The target is an acyl carrier protein from an unclassified Pantoea, or possibly one domain of it. The site is a largely helical surface that brings together the N-terminus, the middle of the chain and a stretch near the C-terminus.

Target sequence: MKIINQEIKQIIATVLDTPAAGIEDNHSLVWDLHADSMNLTEIVCHLEGRFDIAIVNREVGADPTVASLSAIVAQRIASKAQDEAVR

Starting binder, a 121-residue nanobody: QVQLVESGGGLVQAGGSLRLSCAASGYVSKIRLIGWFRQAPGKEREGVAAMVKSNGYLLYADSVKGRFTISRDKGKNTVYLQMDSLKPEDTATYYCAALLLGPDGGPADHWGQGTQVTVSS

Computed backbone of the complex, before any changes:
């Protein structure tokens, strides 16, 4: 869903102090946007809070892109209530 | 299955207001994220506003913040988009869409048929 991608770009822009308009879906957070490990942790923390999800570091991997992070967020939103209902 | 039906579109003068409705039916308890998207001729479809069902967090495109408000009527499974201070650039087909878990275990989008909003200058 494009609105998830739009929110991710806003978070990245704020954490990295860079214009959101310059962020593209295929950008690597590490190689293209120059995020360090603390930046990545902060971005993920914001996503978890806004979408009420849990994101496991192993899922994100070493080289997330805006697109790959969007896909992870969409998956966790879609599956969340089922996991809680089972418990 | 989930079904989404939009209503409330029409022709309005710049500066005016419209309220769109999205009636959801079927397996509505499976909806995780629901919101509004729009597409103007020759442009890509863009997100306008959405609601995260689990915690009520609201997302808005920057271009509509302060002018548009998403809300819901829990009793009717209906989501609304109140559009105020409308501009000609808001002219588009508006779609209700919902995110839920698809049959392959991945996220799936369900879309309504769309409702036309035309803002005249």

Residues are numbered sequentially along each chain, not by an antibody scheme. All structures here, and all verdicts on binding, are computed rather than measured. Each step alters the best design so far, and substitutions are always in the binder.

## Step 1: position 32

Arg32 in CDR1 packs against the target's Ile77 and Ala78 and hydrogen-bonds to the Ala78 backbone. What does R32K do?

Result: The modelled interface improves, and R32K is kept. Lysine preserves these contacts and also reaches the target's Ala81, perhaps because its slimmer tip fits the helix end more easily.

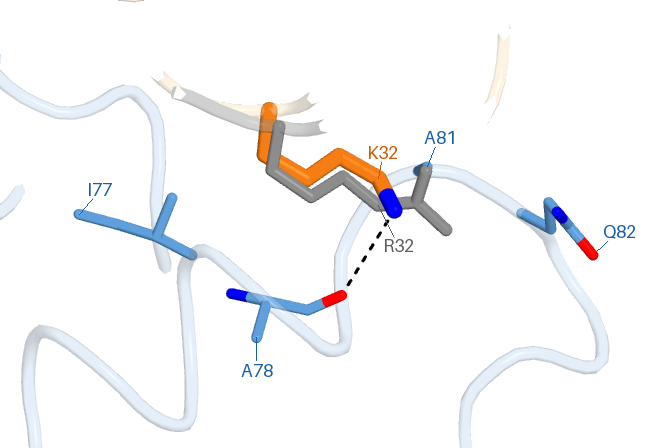
R32K beside Ile77, Ala78 and Ala81, with the old side chain gray, the new one orange and the target's residues blue. Throughout, dashed lines are the polar contacts of just the one model drawn; a bond that most other predictions lack is treated as absent in the text.

## Step 2: position 101

Leu101 in CDR3 rests on the target's Ala78 and Ser79. How does L101P fare?

Result: Computed binding is about level, so leucine stays. Proline only grazes Ala78 and the binder's Lys32 stops packing there, but Pro107 takes up that contact, possibly compensating.

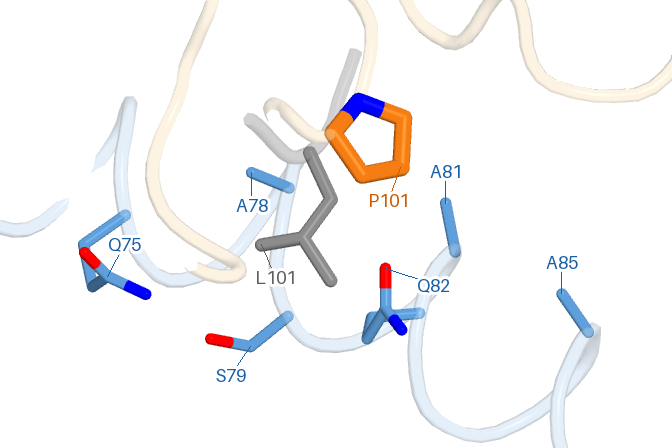
L101P near the target's Ala78 and Ser79.

## Step 3: position 105

The backbone of Gly105 in CDR3 hydrogen-bonds to the target's Gln75. What follows from G105R?

Result: The predicted effect is strongly negative, with no reliable binding arrangement. The loop may need glycine's small size or backbone freedom here.

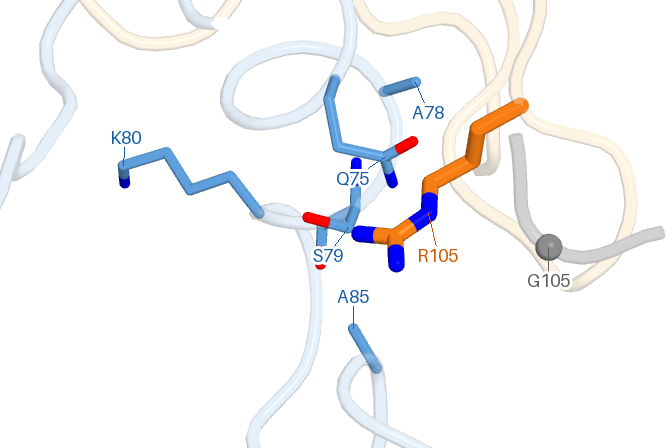
G105R laid onto the earlier pose, near the target's Gln75 and Ala78.

## Step 4: positions 52, 57 and 101

In CDR2, Val52 packs on the target's Phe51, while Tyr57 lies against Arg50 and hydrogen-bonds to it and Glu7. Leu101 covers the target's Ala78 and Ser79. What happens with V52I/Y57R/L101G?

Result: The modelled interface deteriorates severely, and the nanobody cannot be placed with confidence. Three contacts change at once, so the cause is unresolved.

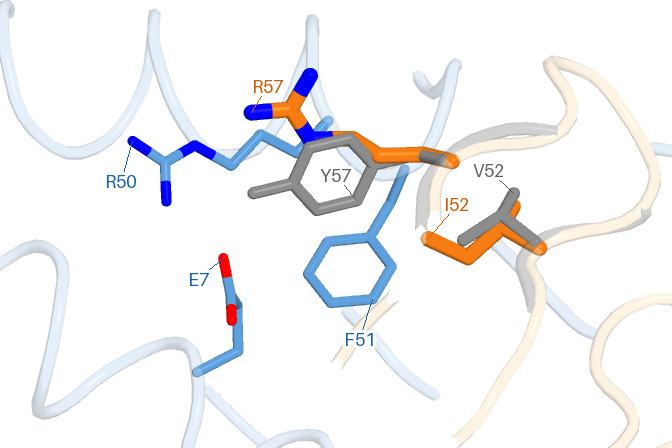
Y57R and V52I on the earlier pose, with the target's Glu7, Arg50 and Phe51.

## Step 5: position 99

Leu99 in CDR3 contacts the target's Met1 and Ile77. Does L99M change anything?

Result: The predicted effect is neutral, and Leu99 remains. Methionine holds Ile77 and trades Met1 for Ile4, apparently an even exchange of nonpolar contacts.

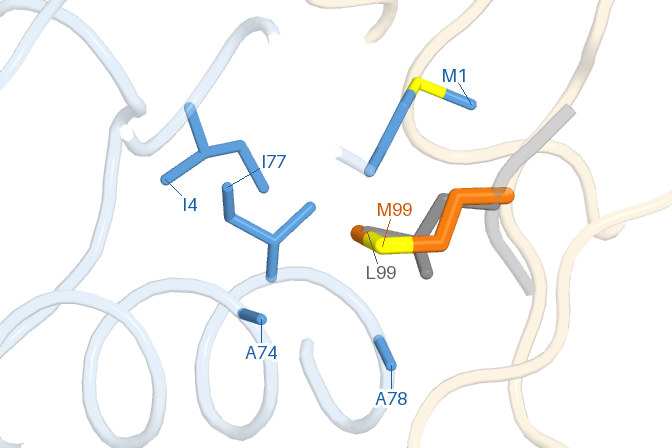
L99M among the target's Met1, Ile4 and Ile77.

## Step 6: position 107

Pro107 in CDR3 sits against the target's Ala74 and Gln75. What comes of P107L?

Result: Computed binding goes down sharply, leaving no dependable pose. Proline's compact ring probably both shapes the loop and fits the helix in a way leucine cannot.

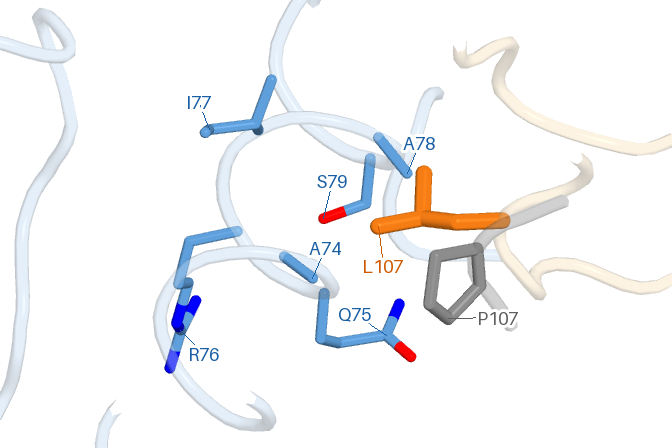
P107L on the earlier pose, beside the target's Ala74 and Gln75.

## Step 7: position 33

Leu33 in CDR1 packs against the target's Met1 and Ile4. How does L33T compare?

Result: The predicted effect is heavily negative, and the docking becomes uncertain. Threonine is shorter, polar and branched next to the backbone, likely a poor match for this greasy patch.

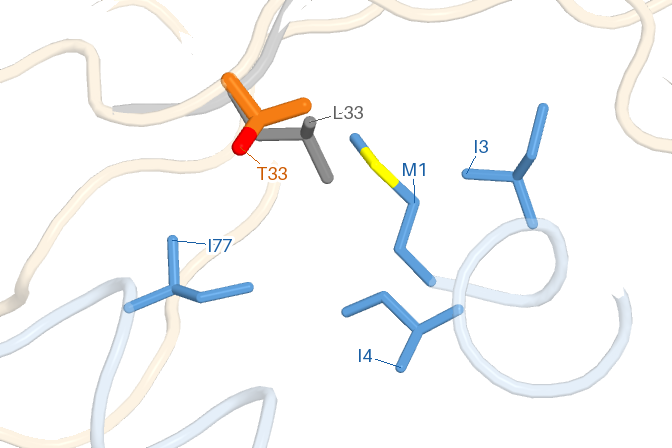
L33T on the earlier pose, facing the target's Met1 and Ile4.

## Step 8: position 57

Tyr57 bridges the target's Glu7 and Arg50. What does Y57R do alone?

Result: The modelled interface deteriorates badly, with no credible pose. Losing the ring that lies against Arg50 probably matters, and a neighbouring positive charge may add repulsion. This substitution could by itself account for step 4.

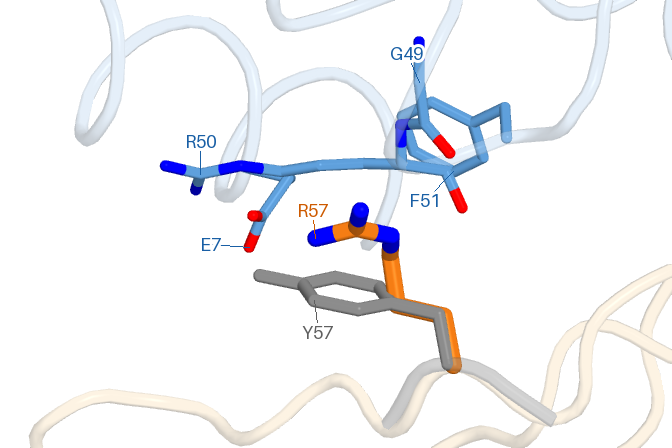
Y57R on the earlier pose, near the target's Glu7 and Arg50.

## Step 9: position 33

Leu33 covers the target's Met1 and Ile4. What about its isomer, through L33I?

Result: Computed binding goes down, although isoleucine keeps both contacts and adds the target's Phe51 and Ile77. The contacts do not explain the loss. Isoleucine shares threonine's early branching, so shape may matter.

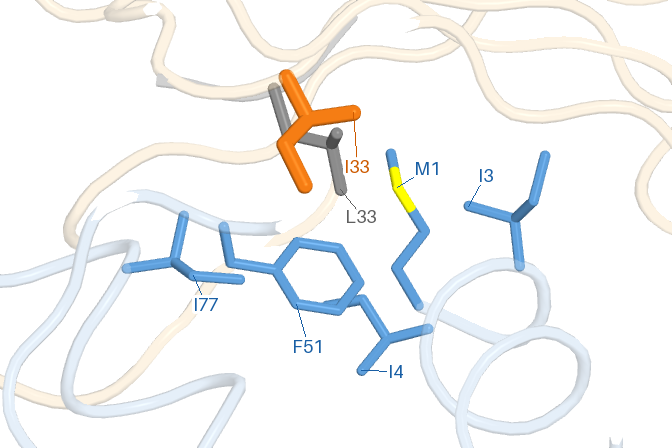
L33I with the target's Met1, Ile4, Phe51 and Ile77.

## Step 10: positions 101, 106 and 109

In CDR3, Leu101 rests on the target's Ala78 and Ser79, Gly106 brushes Gln75, and Asp109 only just reaches Met1. What is the effect of L101P/G106R/D109E?

Result: The modelled interface improves, and all three are carried forward. Glu109 packs on Met1 and hydrogen-bonds to its backbone, Arg106 skims Gln75 and Ala78, and the shifts of step 2 recur. Since L101P alone was neutral, glutamate's longer reach is a plausible contributor, but neither D109E nor G106R is tested separately.

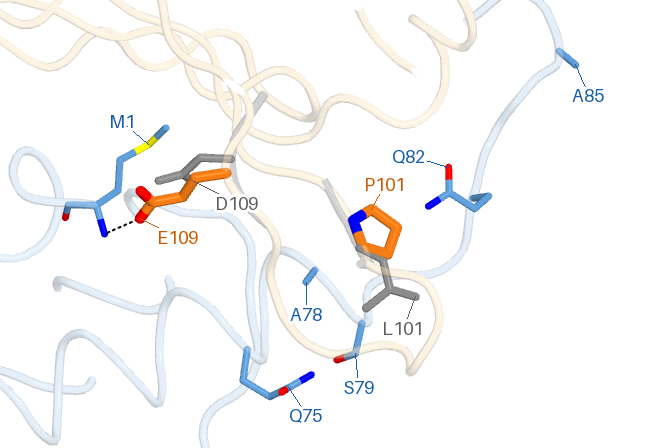
L101P and D109E, with the target's Met1, Ala78 and Ser79.

## Step 11: positions 29, 33 and 54

Ser29 in CDR1 grazes the target's Gln82, Leu33 packs on Met1 and Ile4, and Ser54 in CDR2 hydrogen-bonds to Asp52. Where does S29N/L33I/S54N lead?

Result: Computed binding goes down steeply, and no trustworthy complex emerges. L33I was already unfavorable alone, and the other substitutions may compound it.

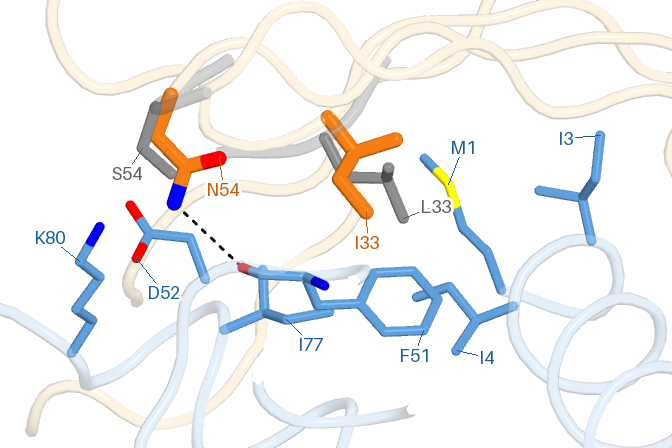
L33I and S54N, with target residues including Met1, Ile4 and Asp52.

## Step 12: position 53

Lys53 in CDR2 has no lasting contact with the target. Does K53L matter?

Result: The predicted effect is positive, and K53L joins the best design so far. Leucine makes no steady contact either, but the binder's Ser54 gains a hydrogen bond to the target's Lys80, and Tyr57 regains one to Glu7. The benefit seems indirect, perhaps through a better-positioned loop.

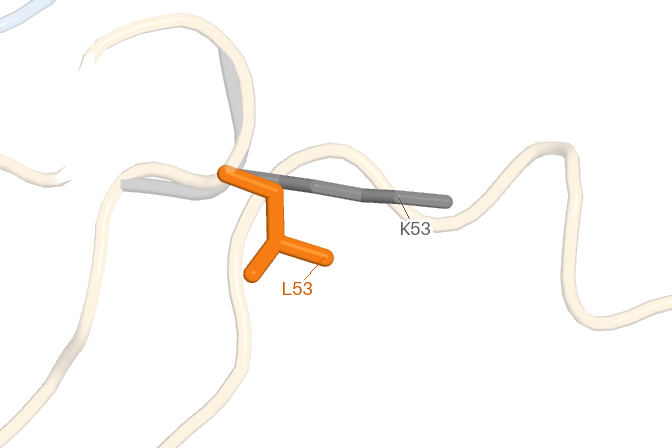
K53L, with no target residue close enough to be drawn.

## Step 13: position 57

Tyr57 hydrogen-bonds to the target's Glu7 and packs on Arg50. How is Y57E received?

Result: The modelled interface deteriorates drastically and loses any well-defined pose. Glutamate could pair with Arg50 but might repel Glu7. With both charges faring poorly, the neutral aromatic side chain looks important.

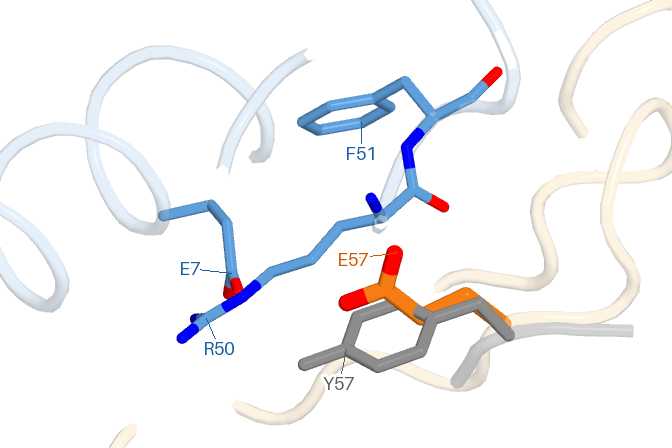
Y57E on the earlier pose, near the target's Glu7 and Arg50.

## Step 14: positions 29, 57 and 106

Ser29 now has no steady partner, Tyr57 engages the target's Glu7 and Arg50, and Arg106 skims Gln75 and Ala78. What does S29E/Y57Q/R106N bring?

Result: The predicted effect is negative. Gln57 hydrogen-bonds to Arg50 but gives up the packing and the Glu7 bond, while the binder's Leu59 picks up contact with Arg50. Contacts at 29 and 106 are unchanged, making the lost tyrosine the likeliest cause, though it is not isolated.

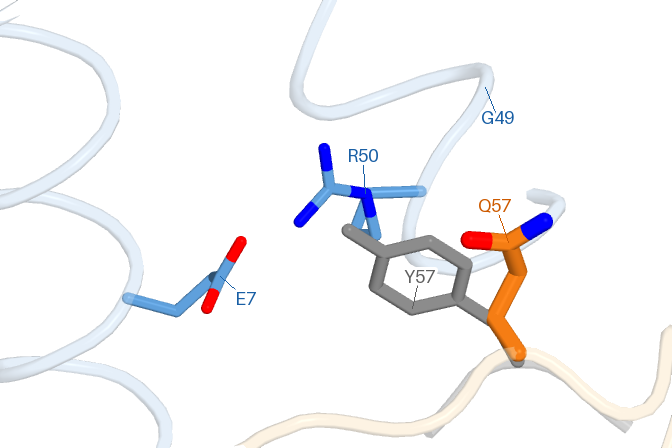
Y57Q with the target's Glu7, Gly49 and Arg50.

## Step 15: position 97

Ala97 at the base of CDR3 lightly touches the target's Met1. What does A97G do?

Result: Computed binding holds steady, and alanine is retained. Glycine is equally marginal at Met1. The binder's Trp111 gains contact with Met1 and Leu33 exchanges Ile4 for Phe51, suggesting that neighbours adjust at little cost.

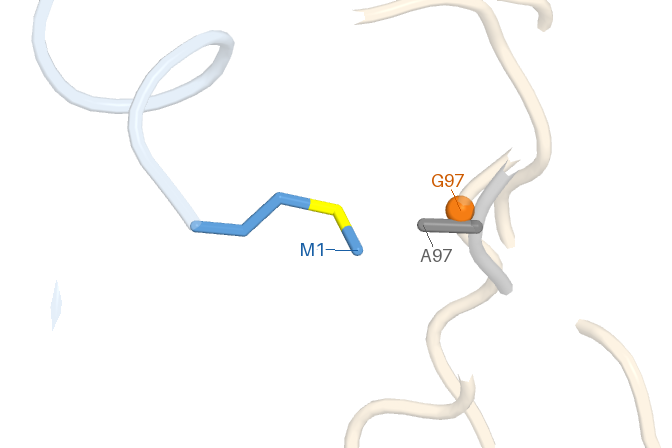
A97G beside the target's Met1.

## Step 16: position 101

Pro101 now packs on the target's Ala78. How does P101F turn out?

Result: Computed binding goes far down, with no convincing placement. Leucine and proline were both accommodated, so the aromatic ring may be too bulky.

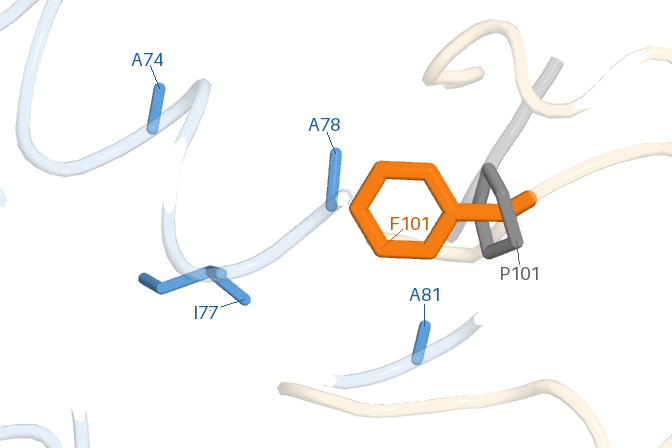
P101F near the target's Ile77, Ala78 and Ala81.

## Step 17: position 31

Ile31 in CDR1 makes no consistent target contact. What happens with I31D?

Result: The predicted effect is strongly negative, and the pose becomes unreliable. Target contacts offer no explanation. Isoleucine may support the loop from within, where a charge would be disruptive.

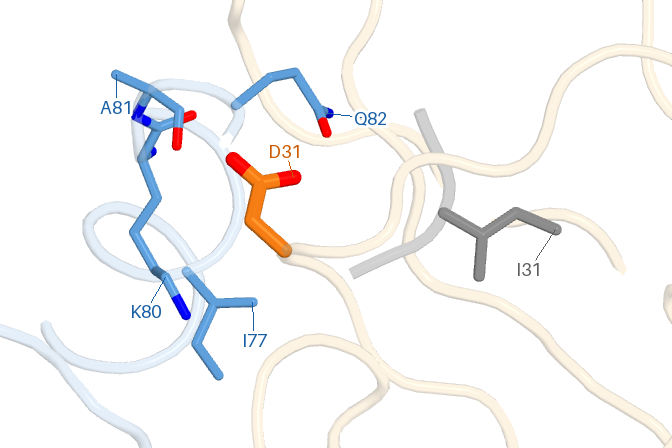
I31D on the earlier pose, near the target's Ile77, Lys80 and Ala81.

## Step 18: positions 55, 59 and 101

In CDR2, Asn55 hydrogen-bonds to the backbone of the target's Gly49 and Arg50 and packs on Asp52, while Leu59 contacts Ile3, Glu7 and Phe51. Pro101 sits on the target's Ala78. What follows from N55H/L59N/P101V?

Result: The modelled interface deteriorates greatly, with no secure docking. Disturbed hydrogen bonds at 55 and lost nonpolar packing at 59 are both plausible, but no single substitution can be blamed.

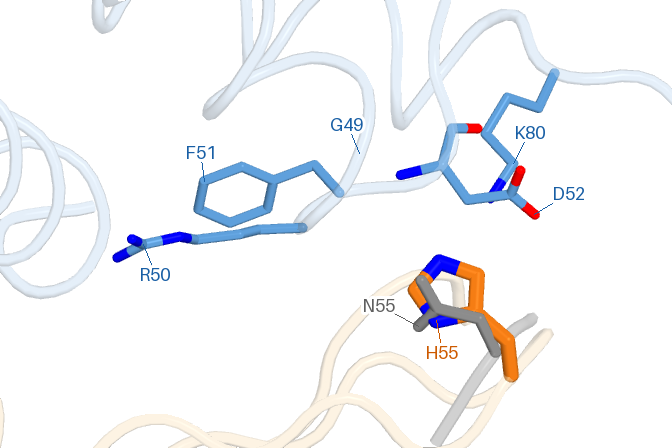
N55H on the earlier pose, near the target's Gly49, Arg50 and Asp52.

## Step 19: position 54

Ser54 hydrogen-bonds to the target's Asp52 and Lys80. How does S54N do alone?

Result: Computed binding goes down. Asparagine forms neither bond and merely brushes the target's Phe51, Asp52, Lys80 and Ala81, while the binder's Tyr57 loses its bond to Glu7. The short hydroxyl side chain seems better suited to this spacing.

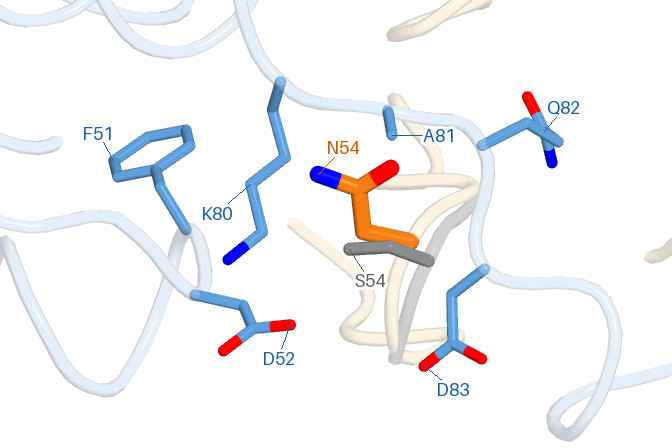
S54N with the target's Phe51, Asp52, Lys80 and Ala81.

## What this target wants

The best design overall comes from step 12 and carries R32K/K53L/L101P/G106R/D109E. Its modelled interface is confidently placed and greatly improved over the start.

Final sequence: QVQLVESGGGLVQAGGSLRLSCAASGYVSKIKLIGWFRQAPGKEREGVAAMVLSNGYLLYADSVKGRFTISRDKGKNTVYLQMDSLKPEDTATYYCAALLPGPDGRPAEHWGQGTQVTVSS

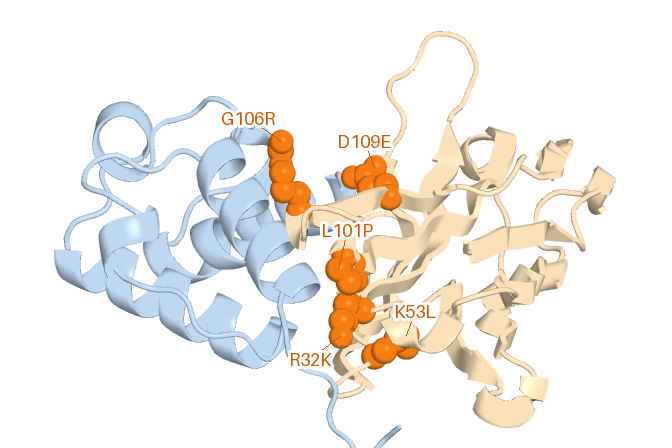
The final complex, with the target pale blue, the binder pale orange and side chains that differ from the start as orange spheres.

The predictions favor a nonpolar core over the target's Met1, Ile3, Ile4, Phe51 and Ile77, supplied by the binder's Leu33, Phe37, Ala50, Val52, Leu59 and Leu99. Leucine is preferred at 33, while methionine also serves at 99.

Around this core, they favor Tyr57 between the target's Glu7 and Arg50, and a small hydroxyl at 54 for Asp52 and Lys80. Against the helix bearing the target's Ala74 to Ala78, they favor Lys32, Gly105 and Pro107, with proline or leucine at 101. Glu109 at the target's Met1 and Arg106 are supported only as part of a group. The binder's Asn55 and its framework contacts with the target's Lys2, Gln6 and Gln10 persist but are not tested individually.

Away from direct contact, the predictions favor Leu53 and Ile31. They argue against early-branching side chains at 33, charge at 57, aspartate at 31, asparagine at 54, phenylalanine at 101, and added bulk at 105 or 107.